Client: My target is the lipoxygenase homology domain-containing protein 1-like from the snail Physella acuta, possibly just one domain of it. Its sequence is MMMTTAFLSFLCMVTFIQPGIATNSSSQQDIDYTITIKTGDRRNSGTDATVFITLFGSRGSSNKLNLPNQVHNTFERGDTDTFTVHVKNVGRIQSIEIGHNNAGYKPGWFLDYVEITQKVAAVSDTDIRNGTTDYRFELYNWICCHSLIRTIHVKWVDVHLD

The starting minibinder, 83 residues long, is QELVSIEEVAKYFGPQDDPDDRRAFELLVKAANELKHPFDMDFDAMSFLSDFFDERDKKKGLSDEEVYELAISMIKEFKEKQQ

Folding the sequences together gives this model.
Amino acid sequence: MMMTTAFLSFLCMVTFIQPGIATNSSSQQDIDYTITIKTGDRRNSGTDATVFITLFGSRGSSNKLNLPNQVHNTFERGDTDTFTVHVKNVGRIQSIEIGHNNAGYKPGWFLDYVEITQKVAAVSDTDIRNGTTDYRFELYNWICCHSLIRTIHVKWVDVHLD
Amino acid sequence: QELVSIEEVAKYFGPQDDPDDRRAFELLVKAANELKHPFDMDFDAMSFLSDFFDERDKKKGLSDEEVYELAISMIKEFKEKQQ
């Protein structure tokens, strides 16, 4: 066996799988989250602004995620909008930041709630297994004016083991 | 705790393009000025504005005087909640 060739490949693998890289490439890979957002059913509650969300969990946070305004005019009055994002496993989610860039006409947005289905079973802050976890975050208020980013702590968590 | 006028809040709520909505908003502003009530952004002035139009709509066919009296009543309730 070519030990020098395997060793160089192993060194590339080792540098690739150094604690940060290896954990990101195999055991810390991105997972799916389904994010469901309810815009309140009241006058002018919707927004054309760019909405963004950041997930904060026991294992760290996601990047700030822009939720695209799809062909179907998302975030309109009374809408329930669903997005799938594929980002790092943040562990058991404890809070979110959600807001918008205040762009366009009538940028004020009335948010009822966010529900997230995470494609792991976050049994505890340290115990992450196969399965799913459902989370609920509630606001029932405006995101506008001088307060364009809201931190919302989880209301409830429901874990489903495989 | 920054105070804002109801006119400033309306920028975020949206323009009053419908003539009936514009008139109702003018009556609301008139009522707010008569009561000398500044709005505090820590209080949800957007919800107040939304609720005002919803209440006007529920009562269909209100005269200007009735819209003004609605505005007076709602501002007084809002003022009490700020205490």

Where do they meet?

Consultant: The site is mostly target loops, including R42 to N44, Y105 to G108, C145 and H146, alongside the strand residues W142 and C144. The binder faces it with helix 1, helix 3, nearby loops and a little of helix 2. All the structures and binding outcomes here are computed, and none is measured in an experiment.

Client: Each trial is compared with the reference, meaning the best design so far. What does Y12W+M46Q do to the starting binder?

Consultant: It is predicted to diminish binding sharply. In the reference, the binder's Y12 in helix 1 rests against target C145, and its M46 in helix 3 lies on target W142 and C144. The variant has no reliable placement. Tryptophan may be too bulky, or glutamine too polar for that greasy patch, but the trial cannot separate the two.

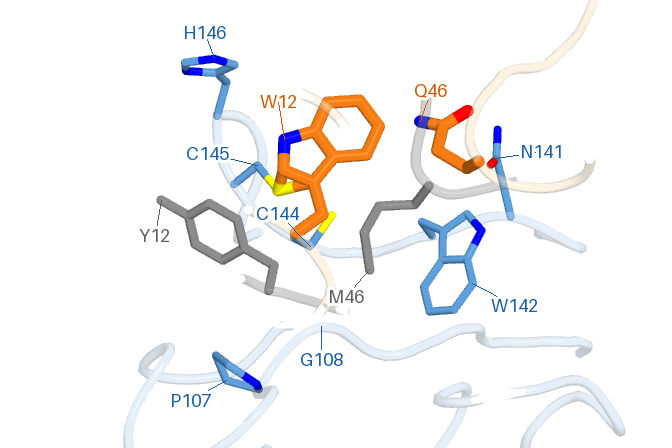
Y12W+M46Q near target W142, C144 and C145, with old side chains in gray, new ones in orange and target residues in blue. Each close-up shows one of several predicted models, with close polar atoms joined by dashes; only those that persist from model to model count as bonds in the text.

Client: What about K11A, in helix 1?

Consultant: That mutation is computed to be unfavorable. The binder's K11 only grazes target K106 and P107, yet with alanine the complex becomes uncertain. Such light contacts do not explain the result, and the lysine stays.

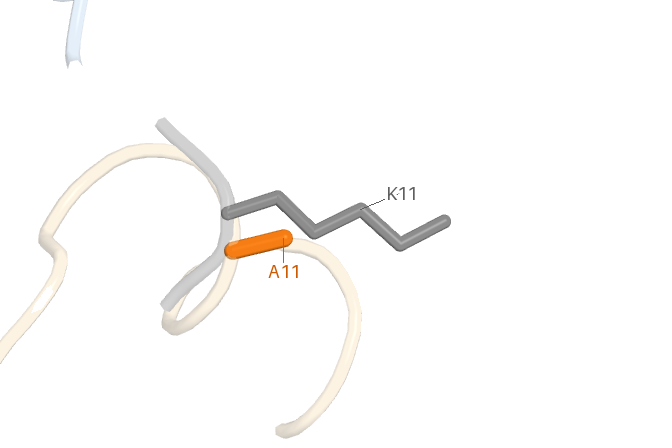
K11A, with no target residue near enough to be drawn.

Client: And K36N+S47N?

Consultant: The pair is predicted to boost binding and becomes the reference. Binder position 36, in a loop, makes no lasting contact with either side chain. In helix 3, S47 hydrogen-bonds to target W142, whereas N47 also reaches target R42 and N141. The binder's F43 gains contact with target S147 too. Asparagine's longer amide can both donate and accept hydrogen bonds, making it the likelier contributor, although this trial does not isolate it.

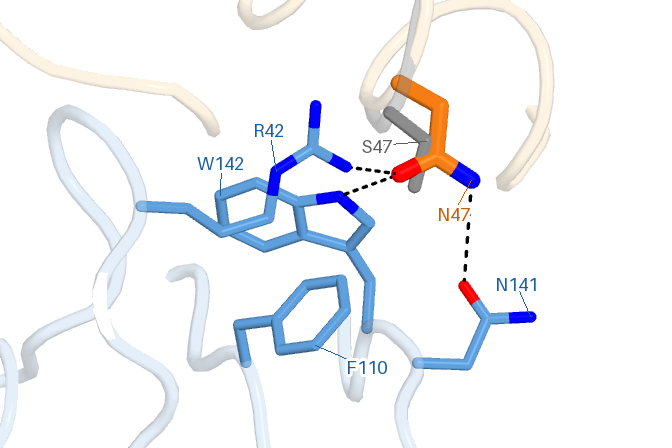
S47N beside target R42, F110, N141 and W142.

Client: How does S50E fare, a turn further along helix 3?

Consultant: It is predicted to diminish binding. The binder's S50 lightly brushes target R42, R43 and W142. Glutamate lies against R42 and forms a salt bridge with it, while binder D54 gains one with R43. However, the binder's N47 loses its hydrogen bond to R42, and D51 loses its salt bridge to the same arginine. The new acid seems to compete for a partner that is already well served.

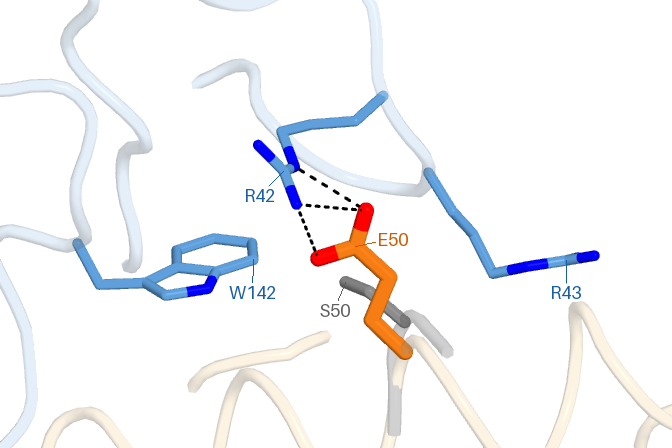
S50E with target R42, R43 and W142.

Client: What happens with G14I, in the loop after helix 1?

Consultant: The change is computed to be strongly unfavorable. The binder's G14 sits at the edge of contact with target N44 and K106, and the isoleucine variant finds no dependable binding position. Glycine fits tight spaces and allows backbone angles that a branched residue resists, so either property could matter here.

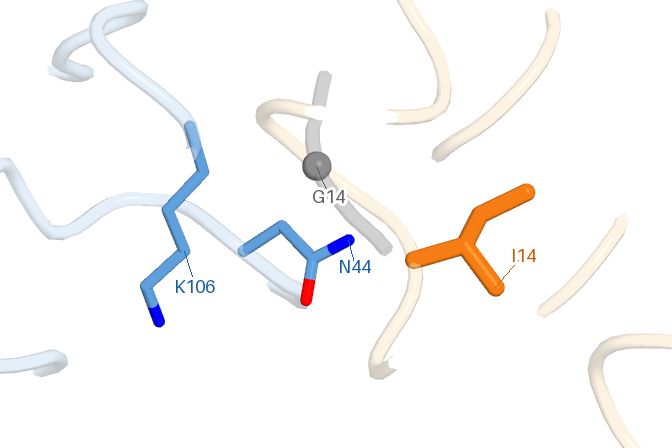
G14I near target N44 and K106, with the variant laid onto the earlier design's pose.

Client: And Y12S+N47S?

Consultant: Together they are predicted to diminish binding. In the reference, the binder's Y12 lies against target C145 and makes a backbone-to-backbone hydrogen bond with G108. Serine keeps that bond and adds its own to the G108 backbone, but gives up the C145 contact. Meanwhile, binder position 47 drops its hydrogen bonds to target R42, N141 and W142, only skimming the last two. Either loss could be responsible.

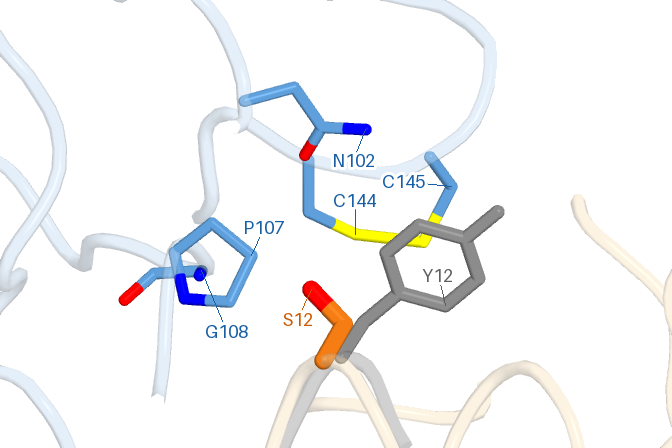
Y12S among target N102, P107, G108, C144 and C145.

Client: What does D54N do in helix 3?

Consultant: It is computed to be unfavorable. The binder's D54 has only a glancing contact with target R42, and asparagine has no persistent contact at all. As the two side chains are similar in size, the likely cost is the negative charge, which can attract arginine even without a close salt bridge.

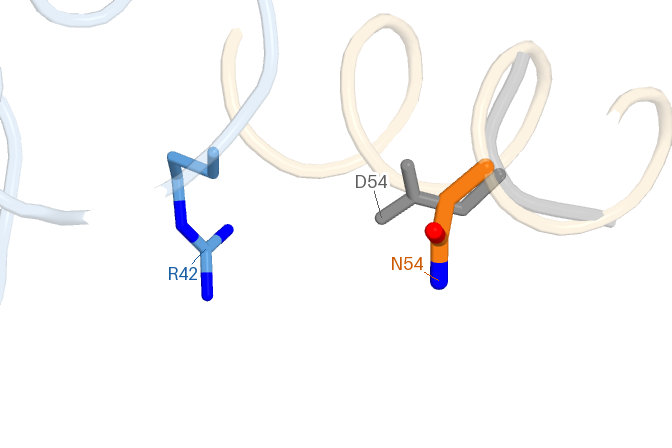
D54N next to target R42.

Client: How about D21A+F53Q+R56L?

Consultant: This combination is predicted to diminish binding. All three binder positions surround target R43. D21, in helix 2, forms a salt bridge with it that alanine cannot make. In helix 3, F53 lies against it, and glutamine keeps that contact while adding a hydrogen bond to target N44. R56 places a positive charge near R43, which leucine removes without making a contact of its own.

Elsewhere, binder Y12 loses its backbone bond to target G108, F13 leaves R43, and M41 leaves C145. Any benefit from easing the repulsion appears outweighed, though no single mutation can be blamed.

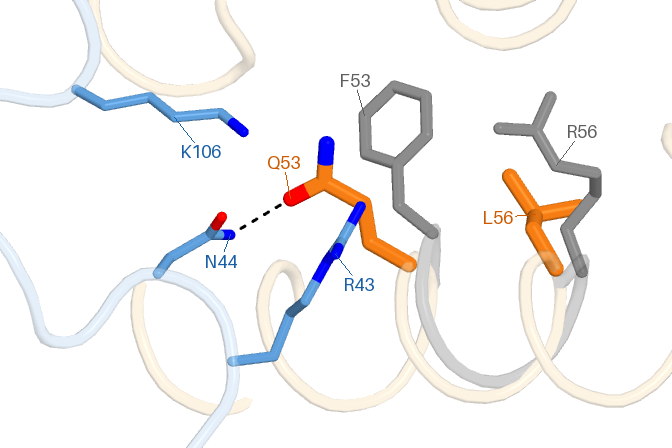
F53Q and R56L near target R43, N44 and K106, with the old binder laid onto the new pose.

Client: And D21W by itself?

Consultant: A large drop in binding is predicted. Tryptophan cannot reproduce the salt bridge between binder D21 and target R43, and the variant cannot be placed with confidence. The lost charge probably matters, and the large ring may add crowding.

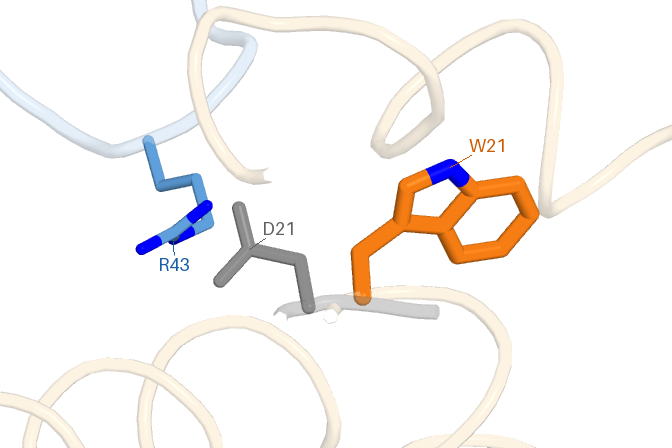
D21W by target R43, with the variant laid onto the earlier design's pose.

Client: What comes of Y12M+D51Y?

Consultant: The pair is computed to be unfavorable. It replaces both the binder tyrosine that meets target G108 and C145 and the helix 3 aspartate that forms a salt bridge with R42. The resulting arrangement is too uncertain to describe new contacts. Losing the ring or losing the charge could each account for the outcome.

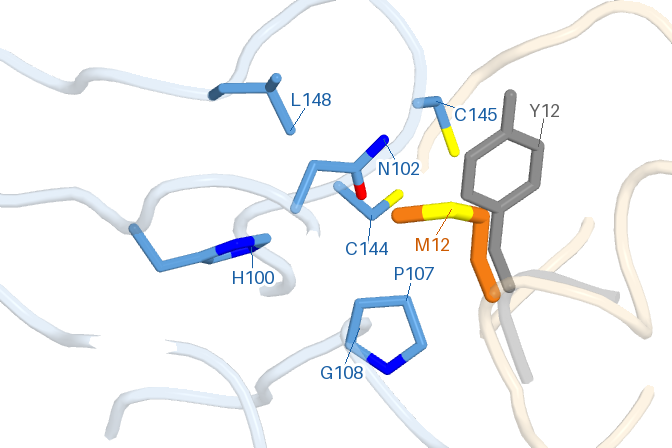
Y12M with target residues including N102, G108, C144 and C145.

Client: What about D57N, further along helix 3?

Consultant: Binding is predicted to diminish. The salt bridge from binder D57 to target R43 fades to a faint touch with asparagine. Binder R56 also ends up away from R43, but that apparent relief does not rescue the variant. Since the shape hardly changes, the acid's charge looks like the useful feature.

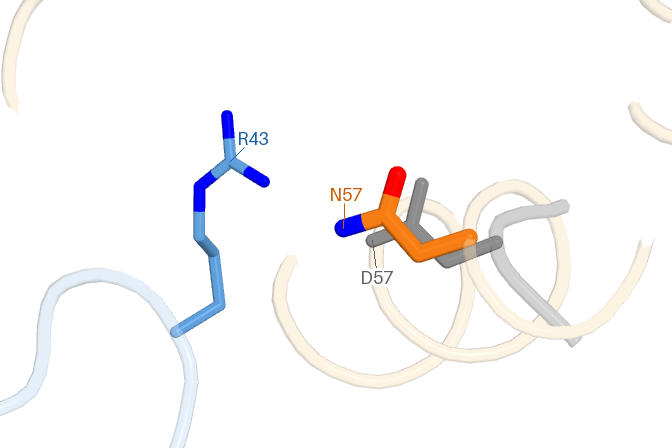
D57N beside target R43.

Client: How does G14E compare with the reference?

Consultant: It is computed to be unfavorable. Where glycine hardly meets target N44 and K106, glutamate makes a backbone hydrogen bond to N44 and leans on K106. Binder N47 also gains a backbone bond to target R42, and D54 a salt bridge to R77. In exchange, binder Y12 loses its bond to G108, and F13 loses both its R43 contact and its backbone bond to N44. Taken with G14I, this suggests that a sizable side chain here unseats the neighboring aromatic residues.

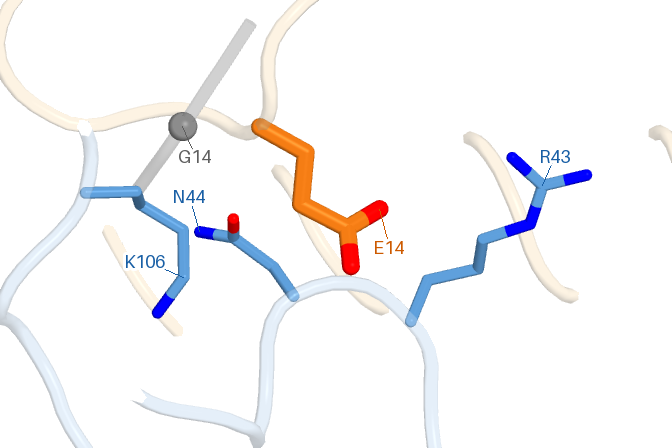
G14E near target R43, N44 and K106.

Client: And the binder's F43P, early in helix 3?

Consultant: Proline is predicted to boost binding, and it enters the reference. The binder's F43 spreads across target N141, W142, C144, S147 and R150, while P43 rests only on W142 and C144. The smaller footprint does not itself explain the gain. Proline often suits the first turn of a helix, so it may steady the backbone while keeping the central hydrophobic contact.

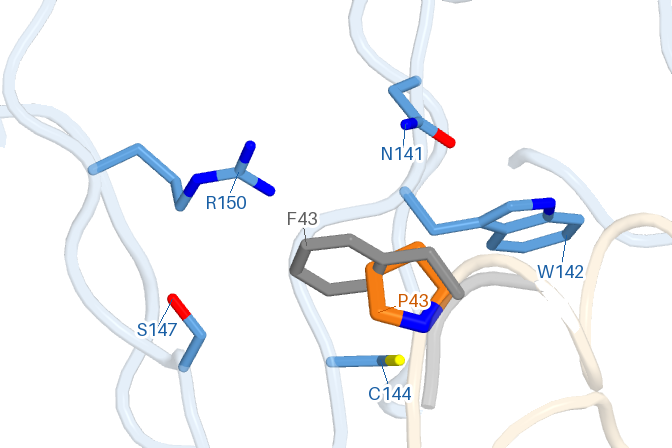
F43P with target N141, W142, C144, S147 and R150.

Client: What does D40K do, in the loop before that helix?

Consultant: This charge reversal is computed to be favorable and is carried forward. Neither side chain at binder position 40 stays in contact with the target. Further away, binder S50 gains a hydrogen bond to the backbone of target R43. The effect may be indirect, and the contacts do not show how it arises.

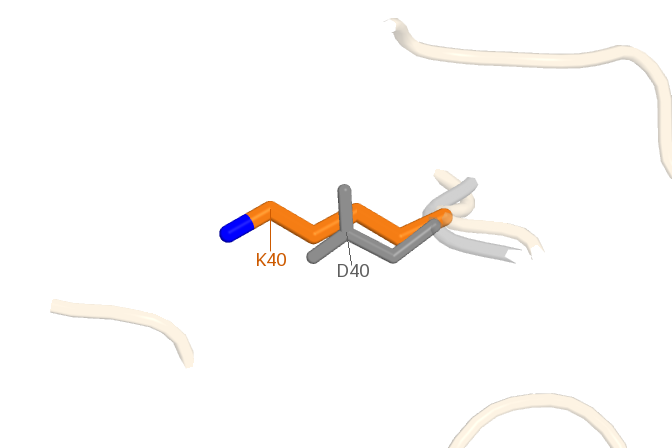
D40K, with no target residue within drawing range.

Client: And the binder's D42E, in the same loop?

Consultant: It is predicted to diminish binding. Aspartate brushes target C144 and C145, and glutamate brushes only C145. That small difference explains little. A short aspartate just before a helix can cap its backbone, so the longer acid may serve the binder's own fold less well.

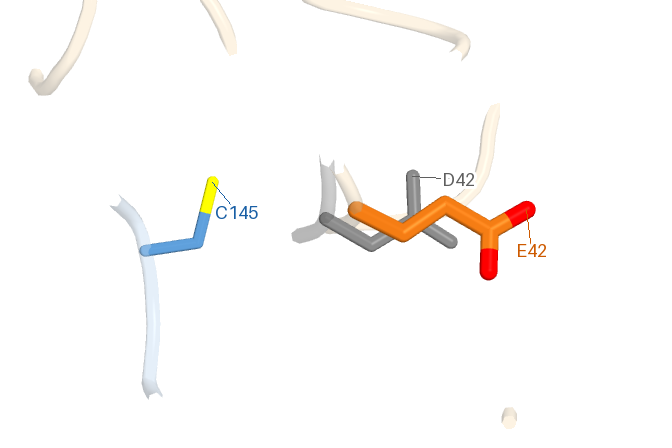
Binder mutation D42E next to target C145.

Client: What happens with N47S alone?

Consultant: Returning to serine is computed to be unfavorable. The binder keeps its hydrogen bond to target W142 but loses those to R42 and N141. This trial isolates position 47 and supports the idea that asparagine's reach links the arginine loop to the strand. N47 remains in the reference.

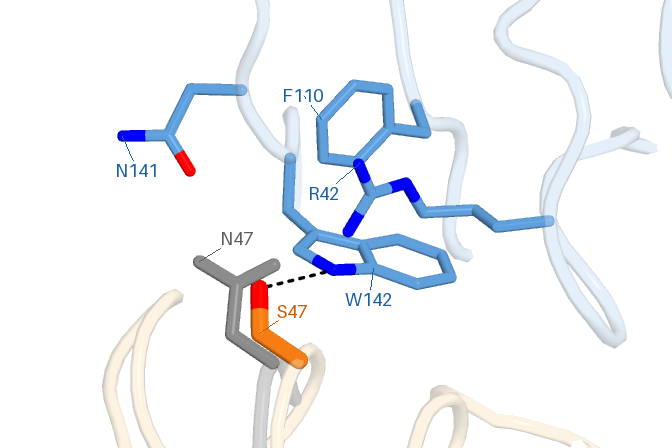
N47S beside target R42, F110, N141 and W142.

Client: How about D54E?

Consultant: The mutation is predicted to boost binding and joins the reference. The binder's D54 only just reaches target R42. Glutamate lies along R42 and R43, forms a salt bridge with R42 and hydrogen-bonds to the R43 backbone. Together with D54N, this suggests that the position benefits from a negative charge, especially on a side chain long enough to deliver it.

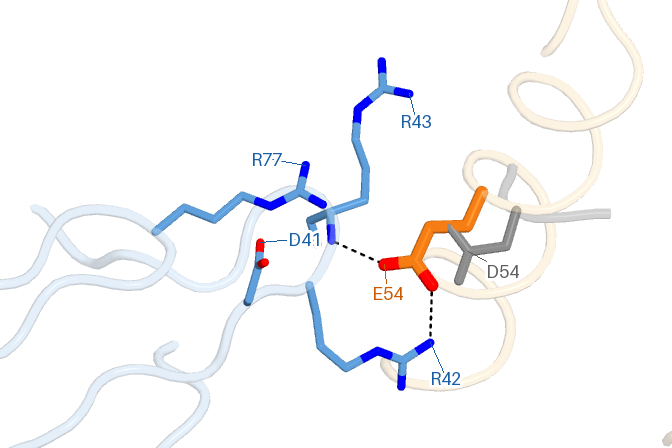
D54E among target D41, R42, R43 and R77.

Client: And A10L+K11P+P15G, in helix 1 and the following loop?

Consultant: The set is computed to be favorable and becomes the reference. Binder position 10 stays clear of the target with either residue. K11 grazes target Y105 and P107, and proline similarly grazes K106 and P107. P15 only skims Y105, whereas glycine makes a backbone hydrogen bond to it. Binder N47 also settles against target W142. Glycine offers flexibility and a backbone NH that proline lacks, which may help, but the credit belongs to the set as a whole.

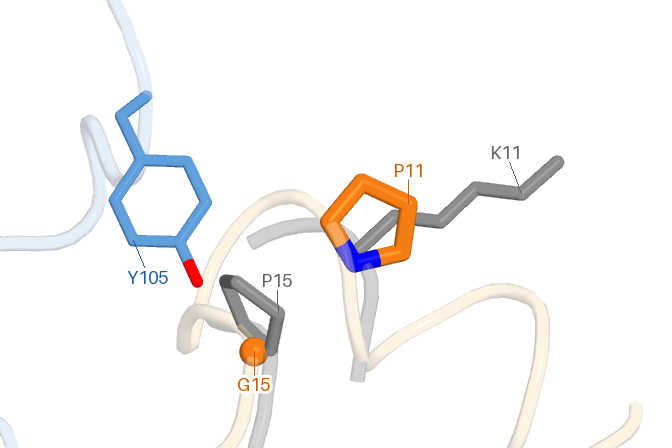
P15G and K11P with target Y105.

Client: Which design comes out best overall?

Consultant: That last reference, which is predicted to bind far better than the start and has a confidently modelled interface. It carries A10L+K11P+P15G+K36N+D40K+F43P+S47N+D54E, and its sequence is QELVSIEEVLPYFGGQDDPDDRRAFELLVKAANELNHPFKMDPDAMNFLSDFFEERDKKKGLSDEEVYELAISMIKEFKEKQQ

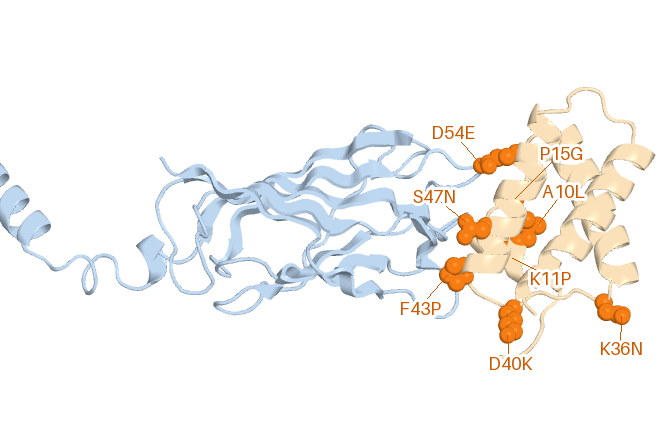
The final complex, with the target in pale blue, the binder in pale orange and side chains that differ from the start as orange spheres.

Client: So what does this target want from a binder?

Consultant: The predictions favor well-placed acids around the target's arginines: binder D21 and D57 for R43, and D51 and the longer E54 for R42. Binder F53 lies against R43, while N47 links R42 to N141 and W142. The target patch from W142 to H146 suits compact or flexible hydrophobic side chains, supplied by binder M41, P43 and M46.

At the end of helix 1, the favored design keeps aromatic Y12 against target N102 and C145, and F13 against R43, N44 and W142. Glycines follow at binder positions 14 and 15, and backbone hydrogen bonds tie this stretch to target G108, N44 and Y105. Support for Y12, G15, M46, D51 and F53 comes from contacts and combined mutations, and M41 and F13 are never varied, so those preferences are less certain.

The predictions argue against bulk at binder position 14, tryptophan at 21, alanine at 11, a longer acid at 42, serine at 47, neutralizing 54 or 57, and a competing glutamate at 50. They tend to favor new contacts that leave the existing ones intact.